Researcher: The surface this nanobody covers, on an AAA family ATPase from Paenibacillus, is mostly helical, with an adjoining loop and a mix of aromatic, polar and charged side chains.

The target sequence is MNLFIKLWEKSTSKIILFRGKSGTGKSTLSNELSKRLKLVVVHKDDIYDASASVVQAHSSRNKLCFDFLFRLLQTVIDSDASIILDFGFNDNNEVLSLDQWVMERGGELKIIHCICSDETIWSERLTERSKNPLPNQLIQIYQS

The starting nanobody is EVQLVESGGGLVQAGGSLRLSCVASGITIKGDFLAWYRQPPGNERDWVATIADRSTRYADSVKGRFTVSRDNAKNTLYLQMNSLEPEDTATYYCWDLQARIWGQGTLVTVSS

Here is the predicted structure of the unmutated complex.
């Protein structure tokens, strides 16, 4: 009985957020993790750039990206899926709010900090630590 | 213009109570993840309380003394603060996660 219950236990959605300054290799590293884990990655800039011809004001385009993000995350969590995000949550209070939002819905936020000079070393560390395909073994790796 | 405006701050004696309000305009707060933060003088902004659809959460330092609530019809977030202590002295801010907007803050001073 308990073994079958464990096999049927719902896996926790992992929301994997890449943080770091522009130019720190977030896009490259998040794409590499996406390939290794077979998880969809969403880049804010893809939504921002794709909407540029329709929504021209920066503040409106930025709002569109984040409105879309929260709608998407609800679906990801509701379907027990996981996802990788390359989005700008740079203020620690904003990250705390996101963490609480995700946790209230039954998901788990995982944060990866990127720094510029460690991109190659960081990529090698991800390769070594992602031998297990489950993203719940990913942890906060370093801080500049 | 989209904004959050806090009010209800002031000077209060230790042990007293205050009710803070945060009125939203240009957005609808229904369904949003809303929070109160506070910034004590000379310190960083600290989380106080969060209200979602049907749940509330509190920082340990305020649990049992503060109550967060909202009135969607008035587009307003509230913080009821009871049994106030001098350590509660801070500028209090409301935050809407989905709108990604802060209020300008309201000062609460608790005197001993």
């Amino acid at each position: 009985m308990n073994l079958f219950i464990k096999l049927w236990e719902k896996s926790t959605s992992k929301i994997i957020l890449f943080r770091g300054k522009s130019g720190t290799g977030k896009s490259t590293l998040s794409n590499e993790l996406s390939k290794r884990l077979k998880l969809v990655v969403v880049h804010k800039d893809d939504i921002y750039d794709a909407s540029a011809s329709v929504v021209q004001a920066h503040s409106s385009r930025n709002k569109l990206c984040f409105d879309f993000l929260f709608r998407l995350l609800q679906t990801v969590i509701d379907s027990d899926a996981s996802i990788i995000l390359d989005f700008g949550f740079n203020d620690n209070n904003e990250v705390l709010s996101l963490d609480q939002w995700v946790m209230e819905r039954g998901g788990e936020l995982k944060i990866i900090h990127c720094i510029c000079s460690d991109e190659t070393i960081w990529s090698e560390r991800l390769t070594e630590r992602s031998k297990n395909p489950l993203p719940n073994q990913l942890i906060q790796i370093y801080q500049s | 213009e989209v904004q959050l405006v806090e009010s209800g701050g002031g000077l209060v004696q230790a042990g007293g109570s205050l009710r803070l309000s945060c009125v939203a305009s240009g957005i609808t707060i229904k369904g949003d993840f809303l929070a109160w933060y506070r910034q004590p003088p000379g310190n960083e902004r600290d989380w106080v309380a969060t209200i979602a659809d049907r749940s509330t959460r509190y920082a340990d330092s305020v649990k049992g003394r503060f109550t967060v609530s909202r009135d969607n019809a008035k587009n307003t977030l509230y913080l009821q603060m009871n049994s106030l202590e001098p350590e509660d002295t801070a500028t209090y801010y409301c935050w809407d996660l989905q709108a990604r907007i802060w209020g300008q803050g309201t000062l609460v001073t608790v005197s001993s």

How do they meet?

Modeller: All structures and binding effects here are predictions, not measurements. Numbering runs sequentially along each chain, with no antibody scheme. In the binder's CDR3, W95, L97, Q98 and R100 cover a patch including the target's F66, F70, F89, E94 and S97. Binder F33 rests against target Q100 and W101, CDR2 reaches target Q100 and E104, and the framework meets the region around target N93 and L96.

Researcher: What does S55N do in the binder's CDR2?

Modeller: It ranks about the same, so the starting design remains the baseline. Serine hydrogen-bonds to target E104, whereas asparagine simply rests against it, suggesting that the bond contributes little.

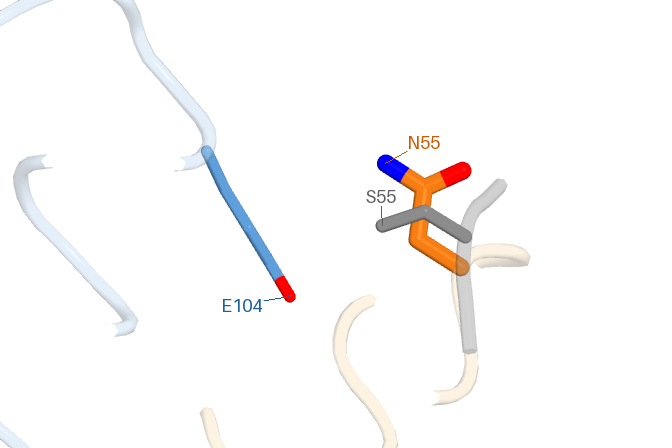
S55N beside target E104, with the old side chain gray, the new one orange and target residues blue. The close-ups each come from a single predicted structure, whose polar contacts are dashed; the text follows the consensus of the predictions, so the two can differ.

Researcher: And R57W, in the same loop?

Modeller: That design ranks far worse and is dropped. Arginine only grazes target Q100, M103 and E104, yet with tryptophan the binder cannot be placed reliably. The rigid ring may not fit, or the charge may matter.

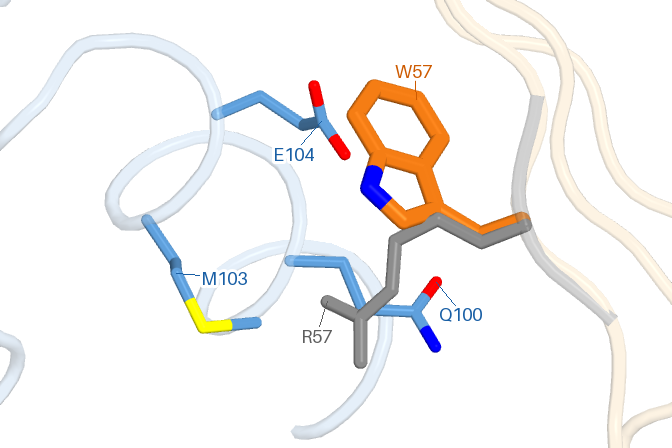
R57W laid onto the earlier design's pose, near target Q100, M103 and E104.

Researcher: How does R100V fare in CDR3?

Modeller: It performs about equally in silico, and arginine stays. Valine keeps the contact with target F66 but gives up F89, the hydrogen bond to G88's backbone and the salt bridge with E94. Other contacts come and go, and gains such as a hydrogen bond from binder W102 to target E94 may compensate.

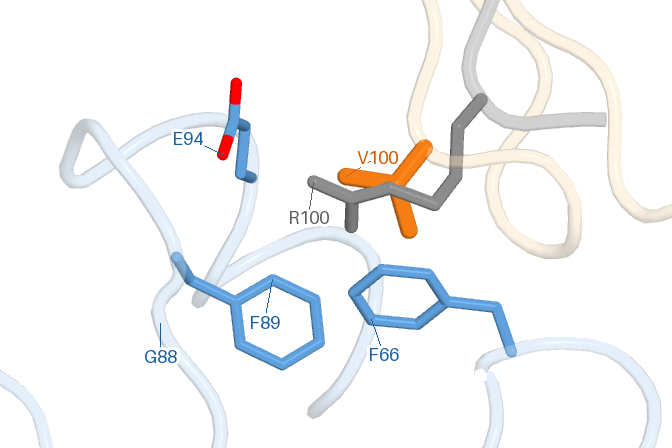
R100V with target F66, G88, F89 and E94.

Researcher: What about D53G in CDR2?

Modeller: The calculation has no real preference, so the baseline stands. Neither residue holds a steady contact with the target. Salt bridges appear from binder D32 to target R105 and from binder R57 to target E104, without a net benefit.

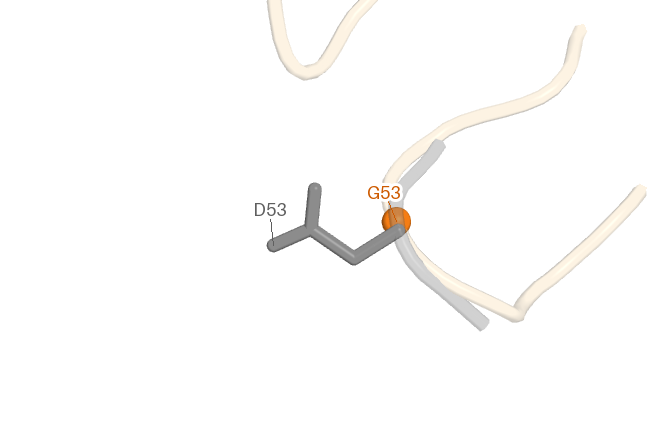
D53G, with the old binder laid onto the new pose and no target residue close enough to draw.

Researcher: And F33N in CDR1?

Modeller: It is a comparable predicted binder, and phenylalanine is retained. The ring lies against target Q100 and W101, while asparagine reaches only W101. An aromatic side chain seems dispensable here in this baseline.

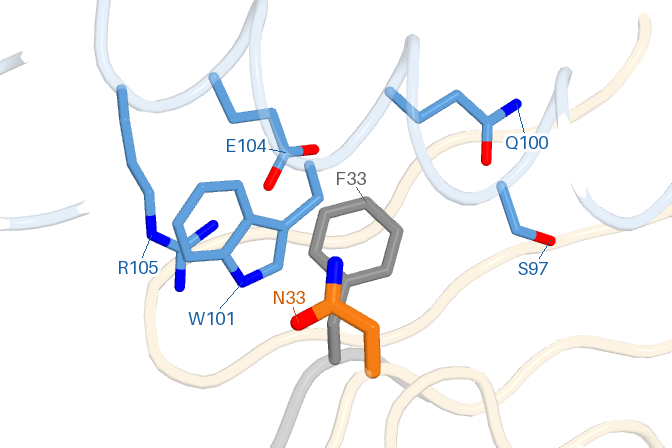
F33N with target S97, Q100, W101, E104 and R105.

Researcher: What happens with S55D?

Modeller: The ranking hardly moves, and serine stays. Aspartate loses the hydrogen bond and sits against target E104, bringing negative charges together. Any repulsion appears tolerable.

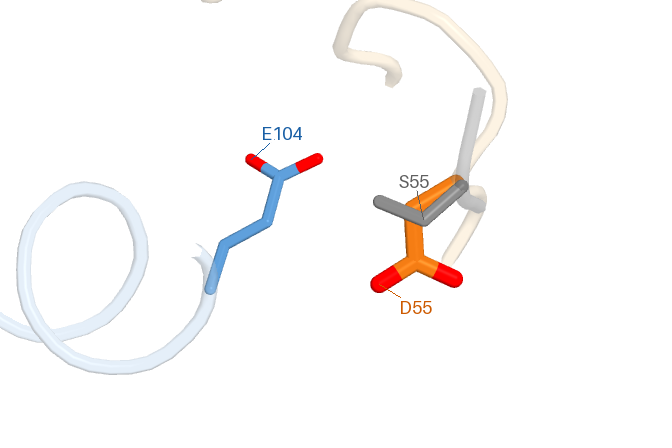
S55D beside target E104.

Researcher: What does W95Y do in CDR3?

Modeller: It outperforms the baseline in silico and is carried forward. Tyrosine still lies against target E94 and S97, though tryptophan's hydrogen bond to S97 goes. Binder W102 now touches and hydrogen-bonds to target E94, and binder L97 reaches target L98. The smaller ring may let its neighbours settle closer.

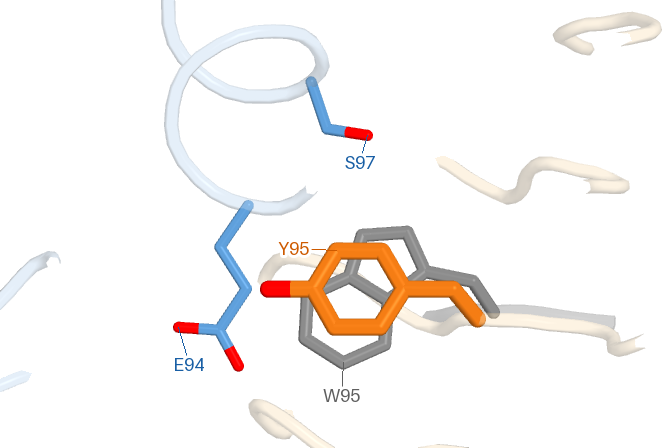
W95Y with target E94 and S97.

Researcher: How about D53N on that baseline?

Modeller: It ranks level and is not adopted. Neither aspartate nor its neutral counterpart engages the target steadily, which may be why the charge makes little difference.

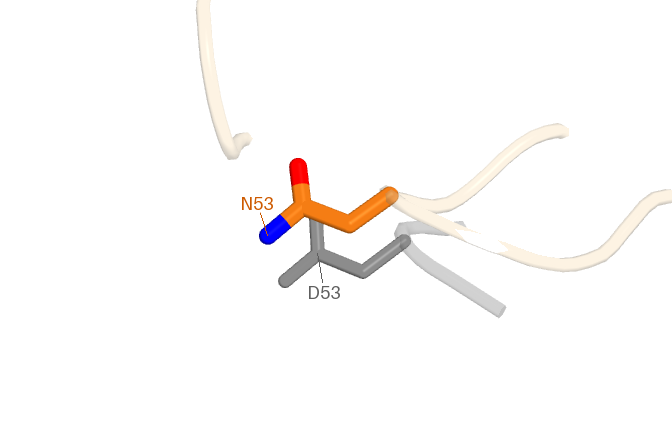
D53N, with no target residue close enough to draw.

Researcher: And S55P?

Modeller: This is a poorer predicted binder, so serine remains. Proline loses contact with target E104, while binder R54 moves against E104 and near the like-charged target R105. Asparagine and aspartate lose the hydrogen bond without penalty, so the likelier costs are complete loss of contact, a constrained loop or that repulsion.

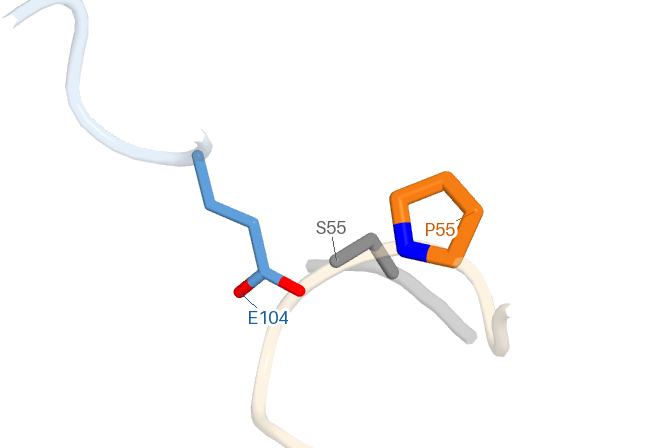
S55P near target E104.

Researcher: What comes of A35P in CDR1?

Modeller: The calculation disfavors it, and alanine stays. Both residues merely brush target S97, so the contacts don't explain the result. Proline may disturb the binder's own backbone.

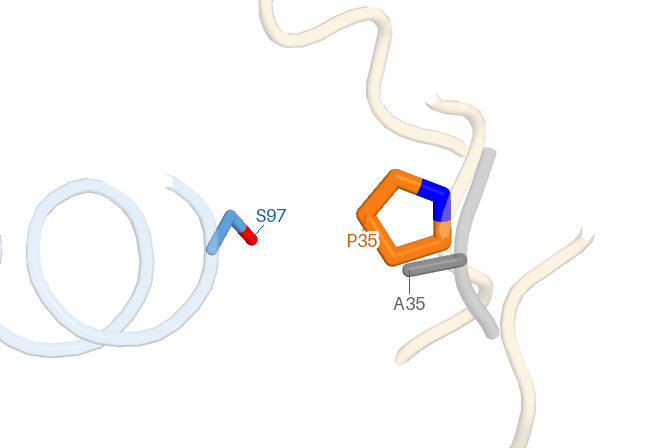
A35P near target S97.

Researcher: And A52G in CDR2?

Modeller: By the model it is more likely to bind, and it joins W95Y in the baseline. Glycine, like alanine, only skims target E104, but neighbouring binder D53 gains a salt bridge with target R105. Removing the methyl group may give the loop the room or flexibility to pair those charges.

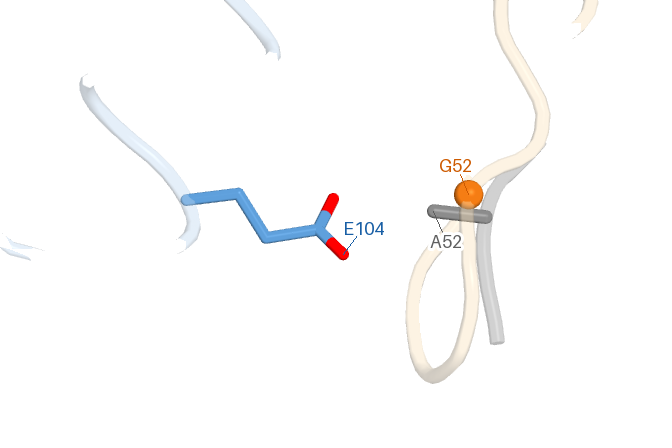
A52G near target E104.

Researcher: What does the charge reversal R100E do?

Modeller: It ranks about the same, leaving the baseline unchanged. Arginine's contacts with target F66, G88, F89 and E94 give way to a hydrogen bond with target H58. The pose shifts: binder V2 meets target S59, and binder I27 and T28 meet target K63, while binder F33 leaves target Q100 and binder Y37 leaves target N93. These changes may roughly cancel.

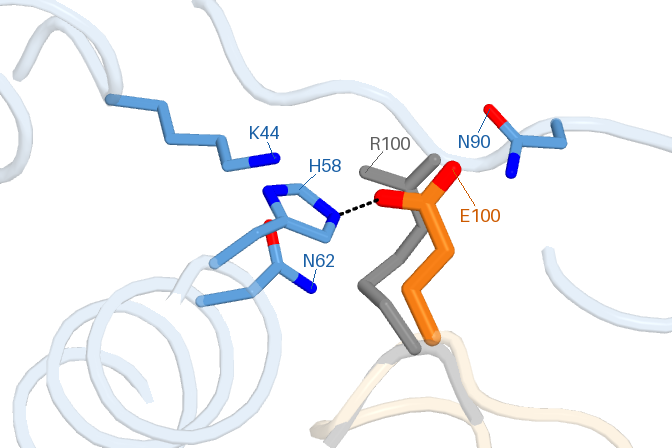
R100E, with the old binder laid onto the new pose, near target K44, H58, N62 and N90.

Researcher: How does Q98A fare in CDR3?

Modeller: It underperforms by a wide margin in silico, so glutamine is kept. Glutamine lies against target F70, whereas alanine scarcely reaches F66, D67 or F70. Binder W102 also stops resting against target E94. The longer side chain probably covers aromatic surface that a methyl group cannot.

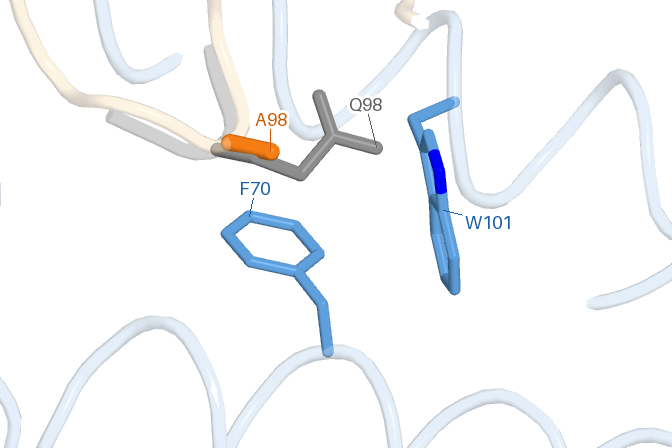
Q98A with target F70 and W101.

Researcher: And L97F, next door?

Modeller: The calculation favors it, and it enters the baseline. Leucine touches target F70, S97, L98 and W101; phenylalanine keeps F70 and otherwise meets F66, F89 and E94. The pose shifts, with gains at target S59 and K63 and losses at target Q100 and N93 like those under R100E. Since that design only ranks level, the ring's fit among the target's phenylalanines is the more plausible source of improvement.

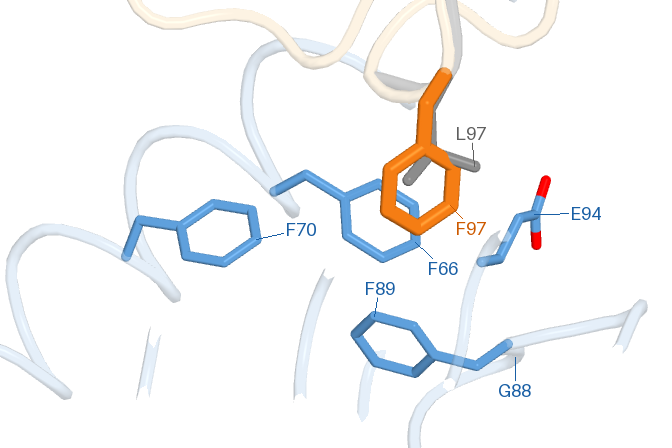
L97F, with the old binder laid onto the new pose, among target F66, F70, G88, F89 and E94.

Researcher: What does D53N do on this baseline?

Modeller: It ranks far worse, and aspartate stays. The salt bridge with target R105 is replaced by a backbone hydrogen bond to target E104. The binder shifts, losing contacts with target S59 and K63 and regaining earlier ones with Q100 and N93. The same mutation is neutral when aspartate has no partner, so the charge seems to matter once it helps hold the pose.

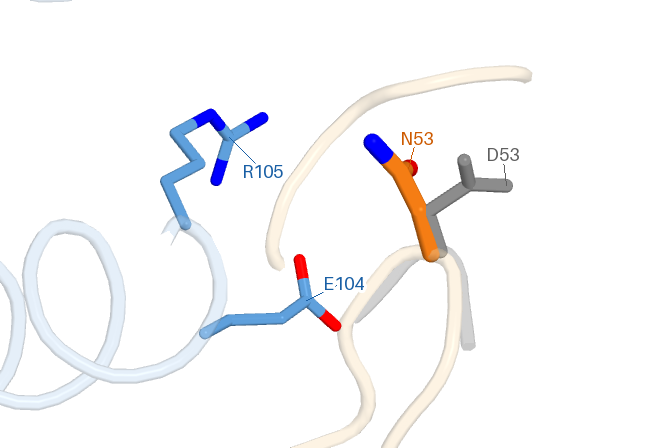
D53N, with the old binder laid onto the new pose, near target E104 and R105.

Researcher: What about F97R?

Modeller: The model makes it much less likely to bind, so phenylalanine remains. The ring sits among target F66, F70, F89 and E94, whereas arginine yields no dependable pose. A charged group probably suits this largely nonpolar patch poorly, even with E94 nearby.

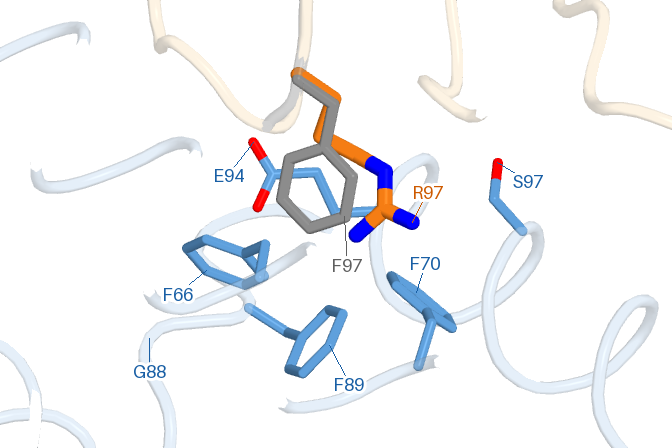
F97R with target F66, F70, G88, F89, E94 and S97.

Researcher: Which design comes out best overall?

Modeller: The one combining A52G, W95Y and L97F. It ranks far better than the start, and its interface is predicted with confidence.

Its sequence is EVQLVESGGGLVQAGGSLRLSCVASGITIKGDFLAWYRQPPGNERDWVATIGDRSTRYADSVKGRFTVSRDNAKNTLYLQMNSLEPEDTATYYCYDFQARIWGQGTLVTVSS

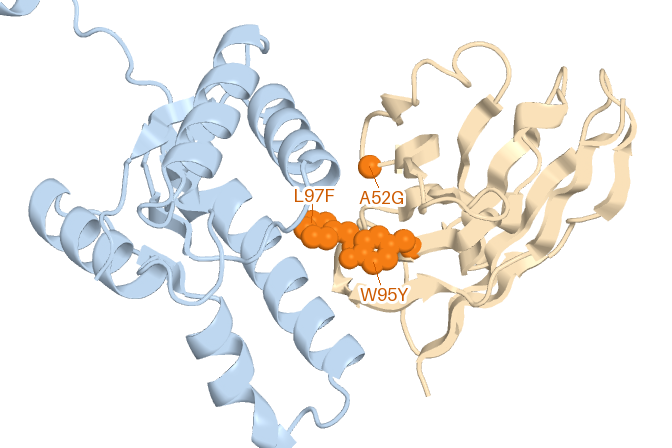
The whole final complex, with the target pale blue, the binder pale orange and side chains that differ from the start as orange spheres.

Researcher: What does this target want from a binder?

Modeller: The predictions favor a CDR3 that covers target F66, F70 and F89, with phenylalanine at binder position 97 and glutamine's reach at 98. At binder position 95 they prefer tyrosine to tryptophan, and in the final pose it hydrogen-bonds to target E94. In CDR2 they favor glycine at 52 beside an aspartate at 53 that pairs with target R105.

Binder positions 33, 55 and 100 look more permissive, at least on earlier baselines, despite their direct contacts. The calculation disfavors proline at binder positions 35 and 55, tryptophan at 57, arginine at 97, alanine at 98, and asparagine at 53 once the salt bridge has formed.